Mutational analysis of a minibinder against a Haladaptatus Hsp20/alpha crystallin family protein

The target was an Hsp20/alpha crystallin family protein from unclassified Haladaptatus.

Target sequence: MNKSRSDTDLHVARYEYESGWVVAVDLLELAIDTEYVTVDYLEEEAVIGIDTPTLKTEIDLTLPEQEAEHRFNNGVLVIKNVT

Starting binder sequence: PSPEERARLLAEFNRLMEQLKQAKTKAEYLEILRQALRIAEKIPLSEEDVDYFLFMIDYWDEYKEGPYYFNQ

Co-folded model of the target and the binder:
């Protein structure tokens, strides 16, 4: 059963294909700038750090694979397989 | 979502992708992007649709106010 869950305070879209995968994390509602977002990879998780003057939190997301890359732009954090 | 709801949401998603190209301000662009994200988390998207969505996330910065204006 493949579905996104929003009961974790975070809206996440997840897609897996034979060629790769994508996890798109919606941070637009937090109205945070790129400089306040960090991503660290530990085992098969992305550890998302958000550290602003008004919000300090850490979110763990399970990834399909250990190797991942990400970019954060326009309020969307995209985590995907390494190409 | 039911098959009927998925079809409706996909049509809306595609409409929003076209609207991203038509946005006149960054604020408009971000609001449309937010709406598209809400739909994307609810439905399965084809690989082609996801690739396009990823492209559109950067569209404003790459083509409307990107560094291309400052390379001259």
């Amino acid at each position: 059963m493949n579905k996104s869950r929003s009961d974790t305070d975070l809206h996440v879209a997840r897609y897996e294909y034979e060629s790769g995968w994508v996890v798109a994390v919606d941070l637009l509602e937090l109205a945070i700038d790129t400089e306040y977002v960090t991503v660290d990879y530990l085992e098969e998780e992305a550890v998302i750090g958000i550290d602003t003057p008004t919000l300090k939190t850490e979110i763990d997301l399970t990834l399909p694979e250990q190797e991942a890359e990400h970019r954060f732009n326009n309020g969307v954090l995209v985590i995907k397989n390494v190409t | 979502p039911s098959p009927e709801e998925r079809a409706r949401l996909l049509a809306e998603f595609n409409r929003l992708m076209e609207q991203l190209k038509q946005a006149k301000t960054k604020a408009e662009y971000l609001e449309i992007l937010r709406q598209a994200l809400r739909i994307a988390e609810k439905i399965p998207l084809s690989e082609e649709d996801v690739d396009y969505f990823l492209f559109m996330i950067d569209y404003w910065d790459e083509y409307k106010e990107g560094p291309y204006y400052f390379n001259q």

All structures and binding outcomes described here were predicted by computation, and none was measured.

Candidate 1 carried the binder mutations E41R and V50T. E41 had hydrogen-bonded to target H11 and the V12 backbone, and V50 had rested against target Y15, Y17 and V22. The candidate ranked about level with the starting design, which remained the incumbent. R41 kept only the H11 hydrogen bond, while T50 left Y15 but hydrogen-bonded to Y17, so gains and losses may have balanced.

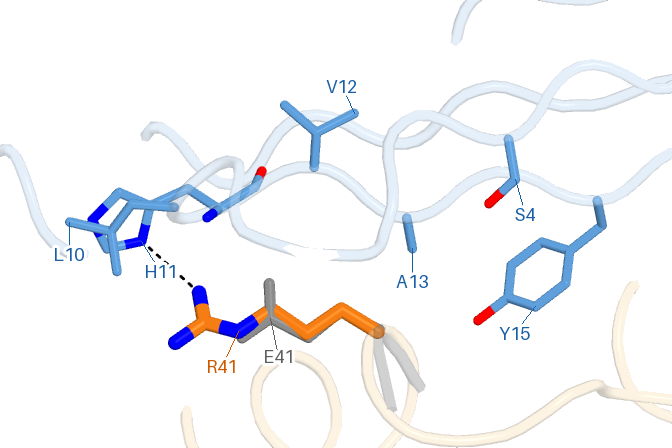
E41R beside target H11, V12 and A13, with the old side chain gray, the new one orange and target residues blue. Throughout, dashed lines are the polar contacts of just the one model drawn; the text follows the consensus of the predictions, so the two can differ.

Candidate 2 combined L37F in helix 2 with F53W in helix 3. L37 had touched target D26 and V76, whereas F53 had no lasting contact. The pair was computed to be favorable and was carried forward. F37 additionally reached target H11, V12, A13, A24 and V25, and W53 met Y15 and A24. The larger aromatic groups probably covered the target's strands more fully, although their contributions were not separated.

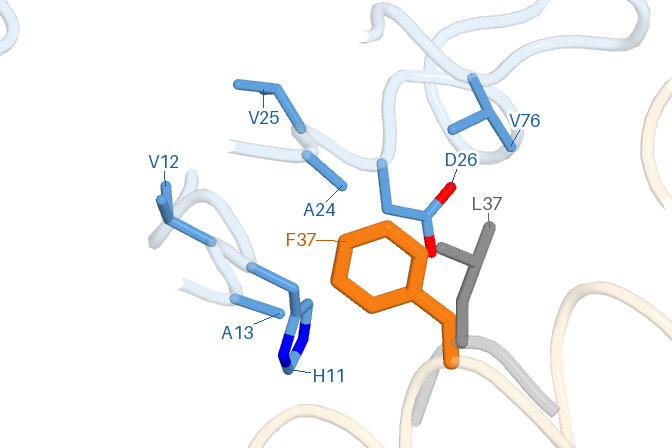
L37F among target H11, V12, A13, A24, V25, D26 and V76.

In candidate 3, E47R altered a residue touching target Y17 and hydrogen-bonding to S19, and D61T one that hydrogen-bonded to target N73 and N74. The ranking hardly moved, and the incumbent stayed. R47 retained both contacts, suggesting that charge mattered little there. T61 bonded only to N74, which binder Y29 now touched too.

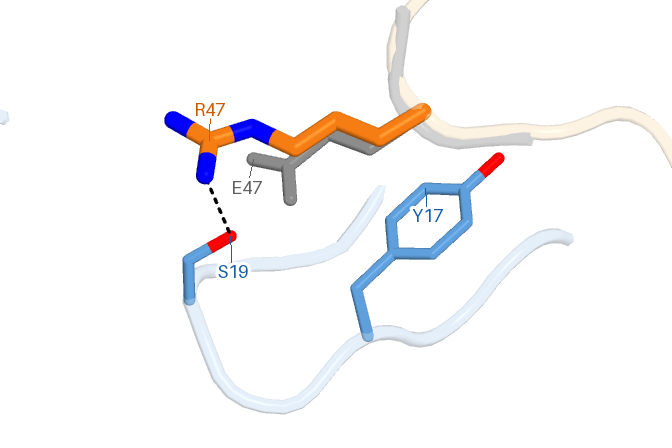
E47R with target Y17 and S19.

Candidate 4 introduced L30K and D61N. L30 had lain against target L28 and N74, and D61 had bonded to N73 and N74. The effect was computed to be roughly neutral, and neither mutation was kept. Both replacements preserved those contacts, though binder K26 lost its bond to N74. Lysine's hydrocarbon stem plausibly stood in for leucine, and asparagine could hydrogen-bond without a charge.

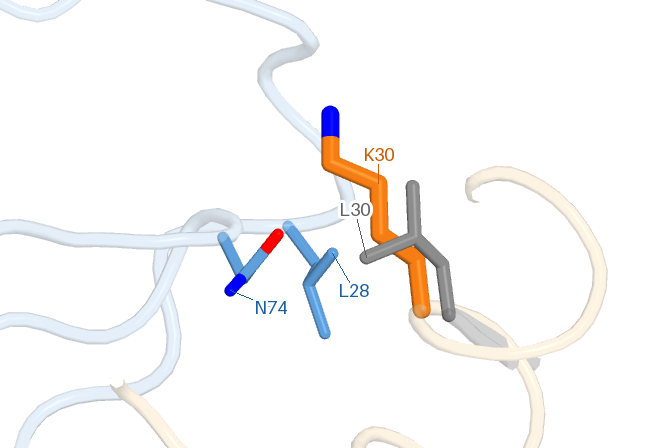
L30K with target L28 and N74.

Candidate 5 paired E41Q with L45E. E41 had engaged target H11, while L45, in the loop between helices 2 and 3, had packed against target Y15 and made a backbone hydrogen bond to Y17. It ranked far worse and was discarded. No reliable binding pose emerged to explain why, but placing a charge against the Y15 ring may have been costly.

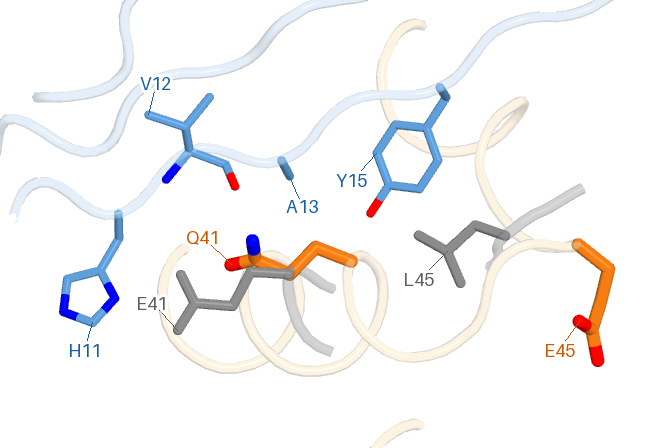
E41Q and L45E overlaid on the incumbent's pose, near target H11, V12, A13 and Y15.

Candidate 6 joined L45E, again at the Y15 contact, to R38Q. R38 had touched target H11 and formed a salt bridge with D26. The combination was computed to be strongly unfavorable and was dropped. The binder could not be placed with confidence; losing the arginine's charge, the leucine's nonpolar surface or both could have been responsible.

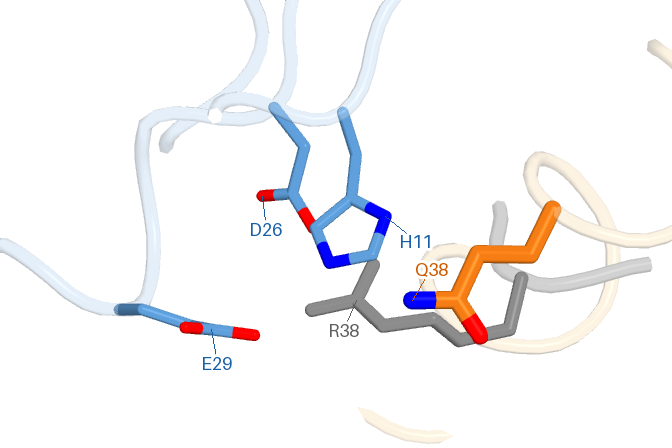
R38Q overlaid on the incumbent's pose, near target H11, D26 and E29.

Candidate 7 comprised R34N and E41S. R34 had contacted target L28 and paired with the charge of E29, and E41 had bonded to target H11. It ranked worse, leaving the incumbent in place. N34 kept L28 without the salt bridge, and S41 only grazed the target. Both side chains were probably too short to reach their former polar partners.

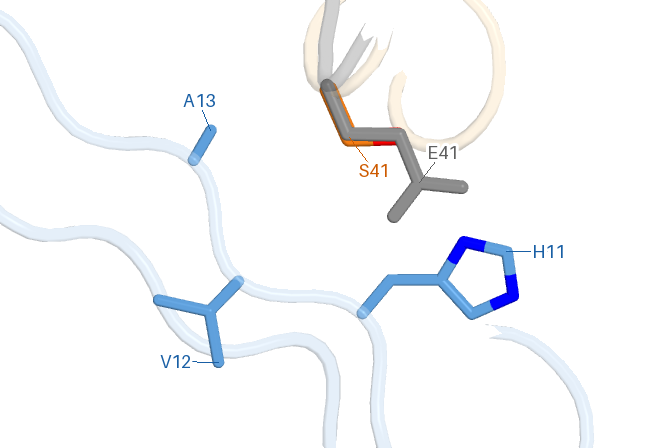
E41S with target H11, V12 and A13.

Candidate 8 brought in L30Y, where leucine had touched target L28 and N74, and V50F, where valine had met target Y15, Y17 and V22. This was computed to be unfavorable and was not adopted. Both rings kept those partners, but binder K26, S46 and W53 lost contacts with target N74, Y17 and Y15, respectively. The added bulk may have displaced them.

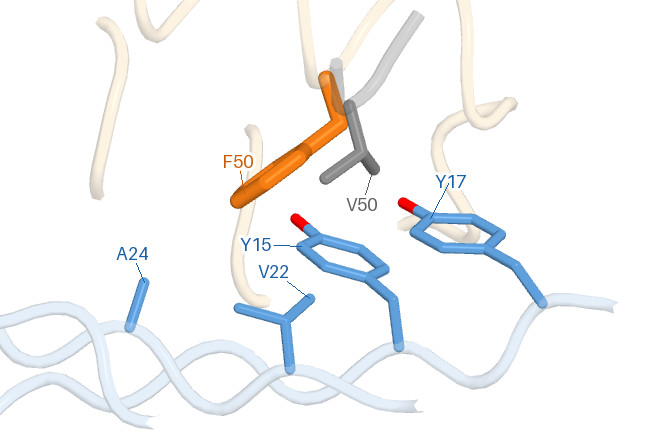
V50F among target Y15, Y17, V22 and A24.

Candidate 9 contained L45Y and L54E. L45 had leaned on target Y15, and L54 had touched target V22 and V78, with a backbone hydrogen bond to R71. It ranked far worse than the incumbent, which stood. Without a dependable pose, contacts could not show which mutation was responsible.

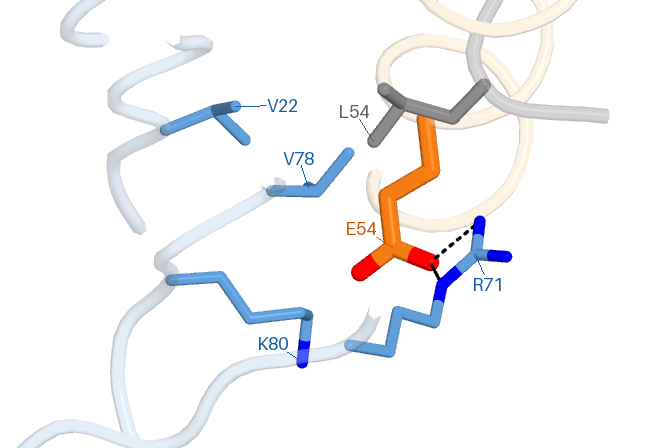
L54E with target V22, R71, V78 and K80.

In candidate 10, the mutations were L33K and A40V. L33 had only brushed target N74, and A40 had made a backbone hydrogen bond to target Y15. The pair ranked worse and was set aside. K33 engaged target N74 and V76, and V40 kept its bond, but binder V50, W53 and D61 lost contacts with target V22, Y15 and N73, respectively. Local gains seemingly came at the expense of helix 3.

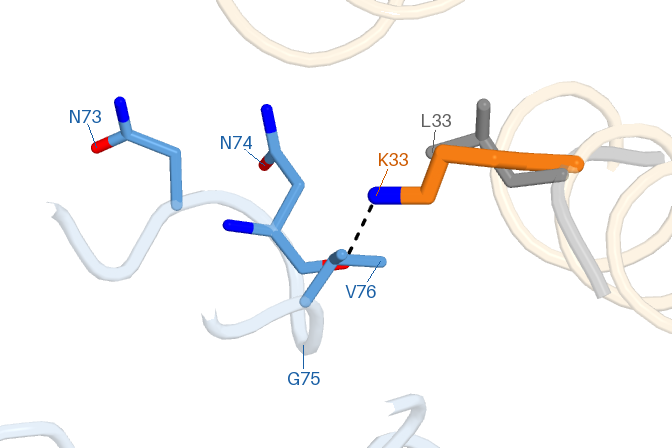
L33K near target N73, N74, G75 and V76.

Candidate 11 combined A40L and L45Y, at two positions that had both contacted target Y15. It was computed to be highly unfavorable and was rejected. Both backbone hydrogen bonds survived and L40 now pressed on Y15, but binder Y45 and W53 no longer packed there, and F37 lost target H11 and V12. Crowding around Y15 was a plausible cause.

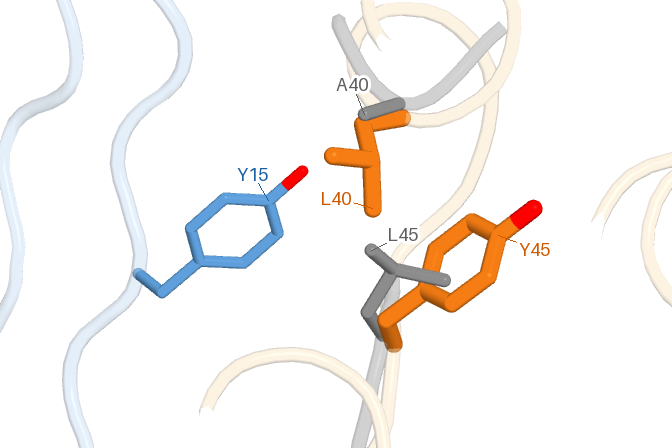
A40L and L45Y around target Y15.

Candidate 12 coupled R6N, at a helix 1 position with no persistent target contact, to L54E, where leucine had met target V22, V78 and R71. It ranked better and became the incumbent. N6 stayed out of the interface, while E54 kept V78 and formed a salt bridge with target K80, the likely source of the gain. This also implicated L45Y in the result for candidate 9.

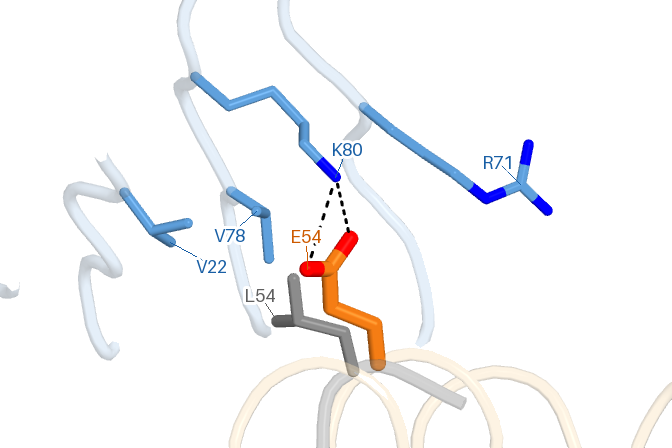
L54E beside target V22, R71, V78 and K80.

Candidate 13 carried K26M and D61G. Both original residues had hydrogen-bonded to target N74, and D61 also to N73. The rank was essentially unchanged, so the incumbent was retained. M26 scarcely reached N74 and G61 had no stable contact, while binder D58 packed against N73. The lost hydrogen bonds apparently contributed little, perhaps because water could replace them.

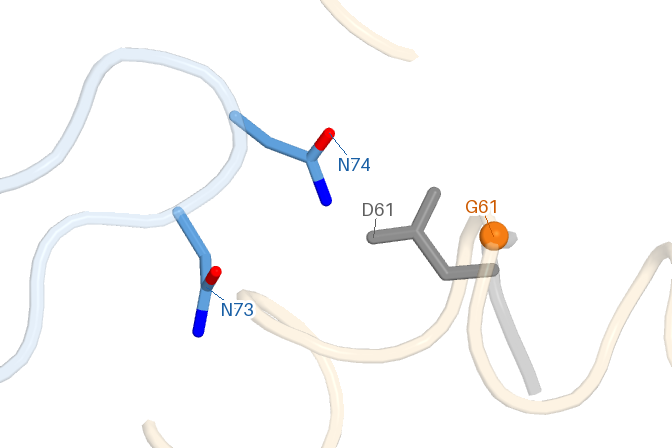
D61G with target N73 and N74.

Candidate 14 put L45Y, at the Y15 contact, together with I57T. I57 had packed against target N73 and V76 and made a backbone hydrogen bond to N74. The candidate ranked far worse and was not kept. It gave no trustworthy pose, and because every earlier candidate with L45Y had fared similarly, the effect of I57T remained unknown.

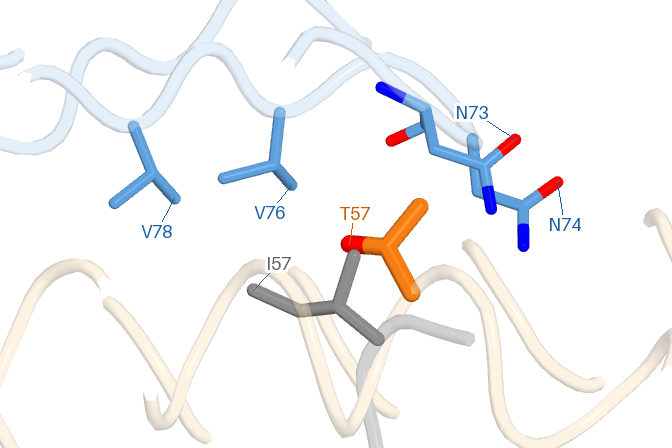
I57T overlaid on the incumbent's pose, near target N73, N74, V76 and V78.

Candidate 15 introduced R38K and D61T. R38 had touched target H11 and formed salt bridges with D26 and E29, and D61 had bonded to target N73 and N74. Computed to be strongly unfavorable, the pair was discarded. No pose could be assigned reliably. Since D61T and D61G had been tolerated, R38K was the likelier cause, perhaps because lysine lacks the broad guanidinium group with which arginine spans carboxylates.

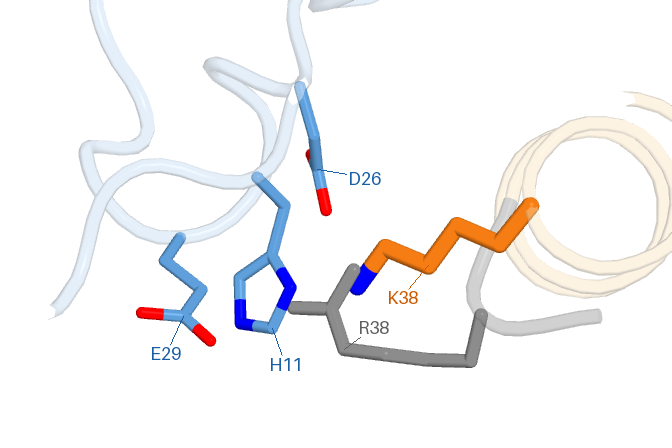
R38K overlaid on the incumbent's pose, near target H11, D26 and E29.

Candidate 16 consisted of E18A and Y29F. E18, in helix 1, had made no consistent target contact, and Y29 had rested on target N74. The pair was computed to be favorable, giving a new incumbent. A18 remained outside the interface and F29 only skimmed N74. Binder L30 shifted from target L28 to I32, and R38 lost its bridge to target E29. These contacts did not explain the improvement.

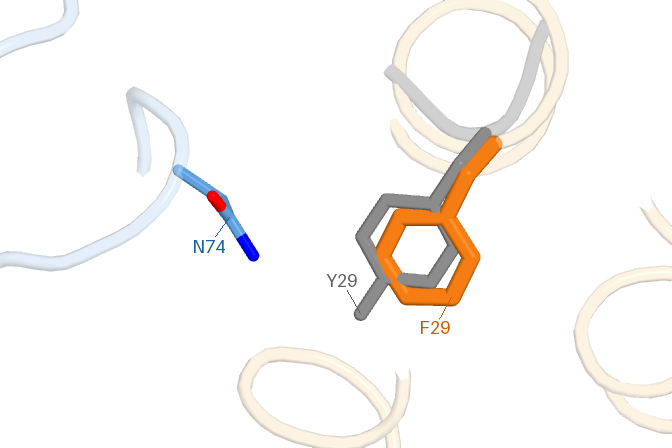
Y29F beside target N74.

Candidate 17 made the mutations E54F and I57H. E54 had engaged target V78 and K80, and I57 target N73, N74 and V76. It ranked far worse and was dropped. F54 covered target V22, A24 and V78 but forfeited the K80 salt bridge, and binder R34 lost its bridge to target E29. H57 kept the same partners. The lost charge pairs, or a polar ring against V76, may have accounted for the decline.

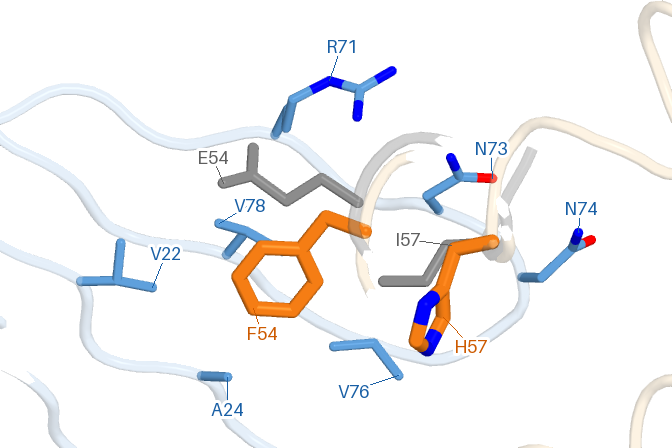
E54F and I57H near target V22, A24, N73, V76, V78 and K80.

Candidate 18 combined Y52L, at a position without sustained target contact, with E54L, reverting the residue paired with target K80. This was computed to be unfavorable, and the incumbent held. L52 stayed off the target, and L54 touched target V22 and V78 with no salt bridge. Together with candidate 12, this suggested a preference for glutamate here, although each comparison included a second mutation.

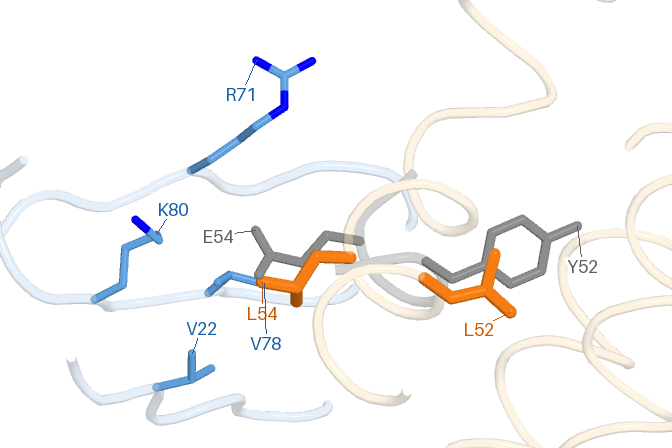
E54L and Y52L, with target V22, R71, V78 and K80.

Candidate 19 bore R34M and E47A. R34 had touched target L28 and bridged to E29, and E47 had touched target Y17 and hydrogen-bonded to S19. It ranked worse and was not adopted. Both replacements kept the packing but lost the polar interactions, and binder R38 lost its bridge to target D26. Weaker pairing with the target's acidic residues was a likely contributor.

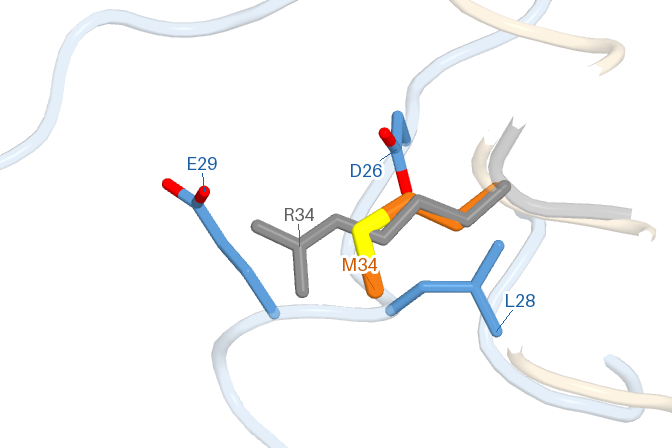
R34M near target D26, L28 and E29.

The best design overall was candidate 16, carrying R6N, E18A, Y29F, L37F, F53W and L54E. It ranked far better than the starting design, and its interface was predicted with confidence.

Final binder sequence: PSPEENARLLAEFNRLMAQLKQAKTKAEFLEILRQAFRIAEKIPLSEEDVDYWEFMIDYWDEYKEGPYYFNQ

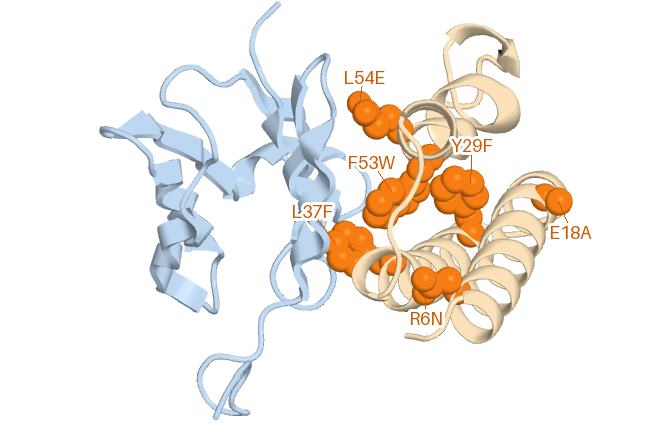
The final complex, with the target pale blue, the binder pale orange and side chains that differ from the start as orange spheres.

Overall, the predictions favored a binder that covered the target's strands with well-fitted nonpolar side chains: aromatic residues at binder positions 37 and 53, leucine at 45 against target Y15, and compact residues at 40 and 50. Isoleucine at 57 covered target V76, though its importance was never isolated. Around this patch they favored complementary charges, with arginines at 34 and 38 facing target E29 and D26 and glutamate at 54 facing target K80, as well as a long polar side chain at 41 that reached target H11. Binder positions 26, 47 and 61 appeared more permissive.

The predictions argued against glutamate or tyrosine at 45, replacing R38 even with lysine, adding bulk at 40 or 50, and giving up the salt bridges at 34 and 54. Because mutations always came in pairs, each of these single-position preferences remained an inference.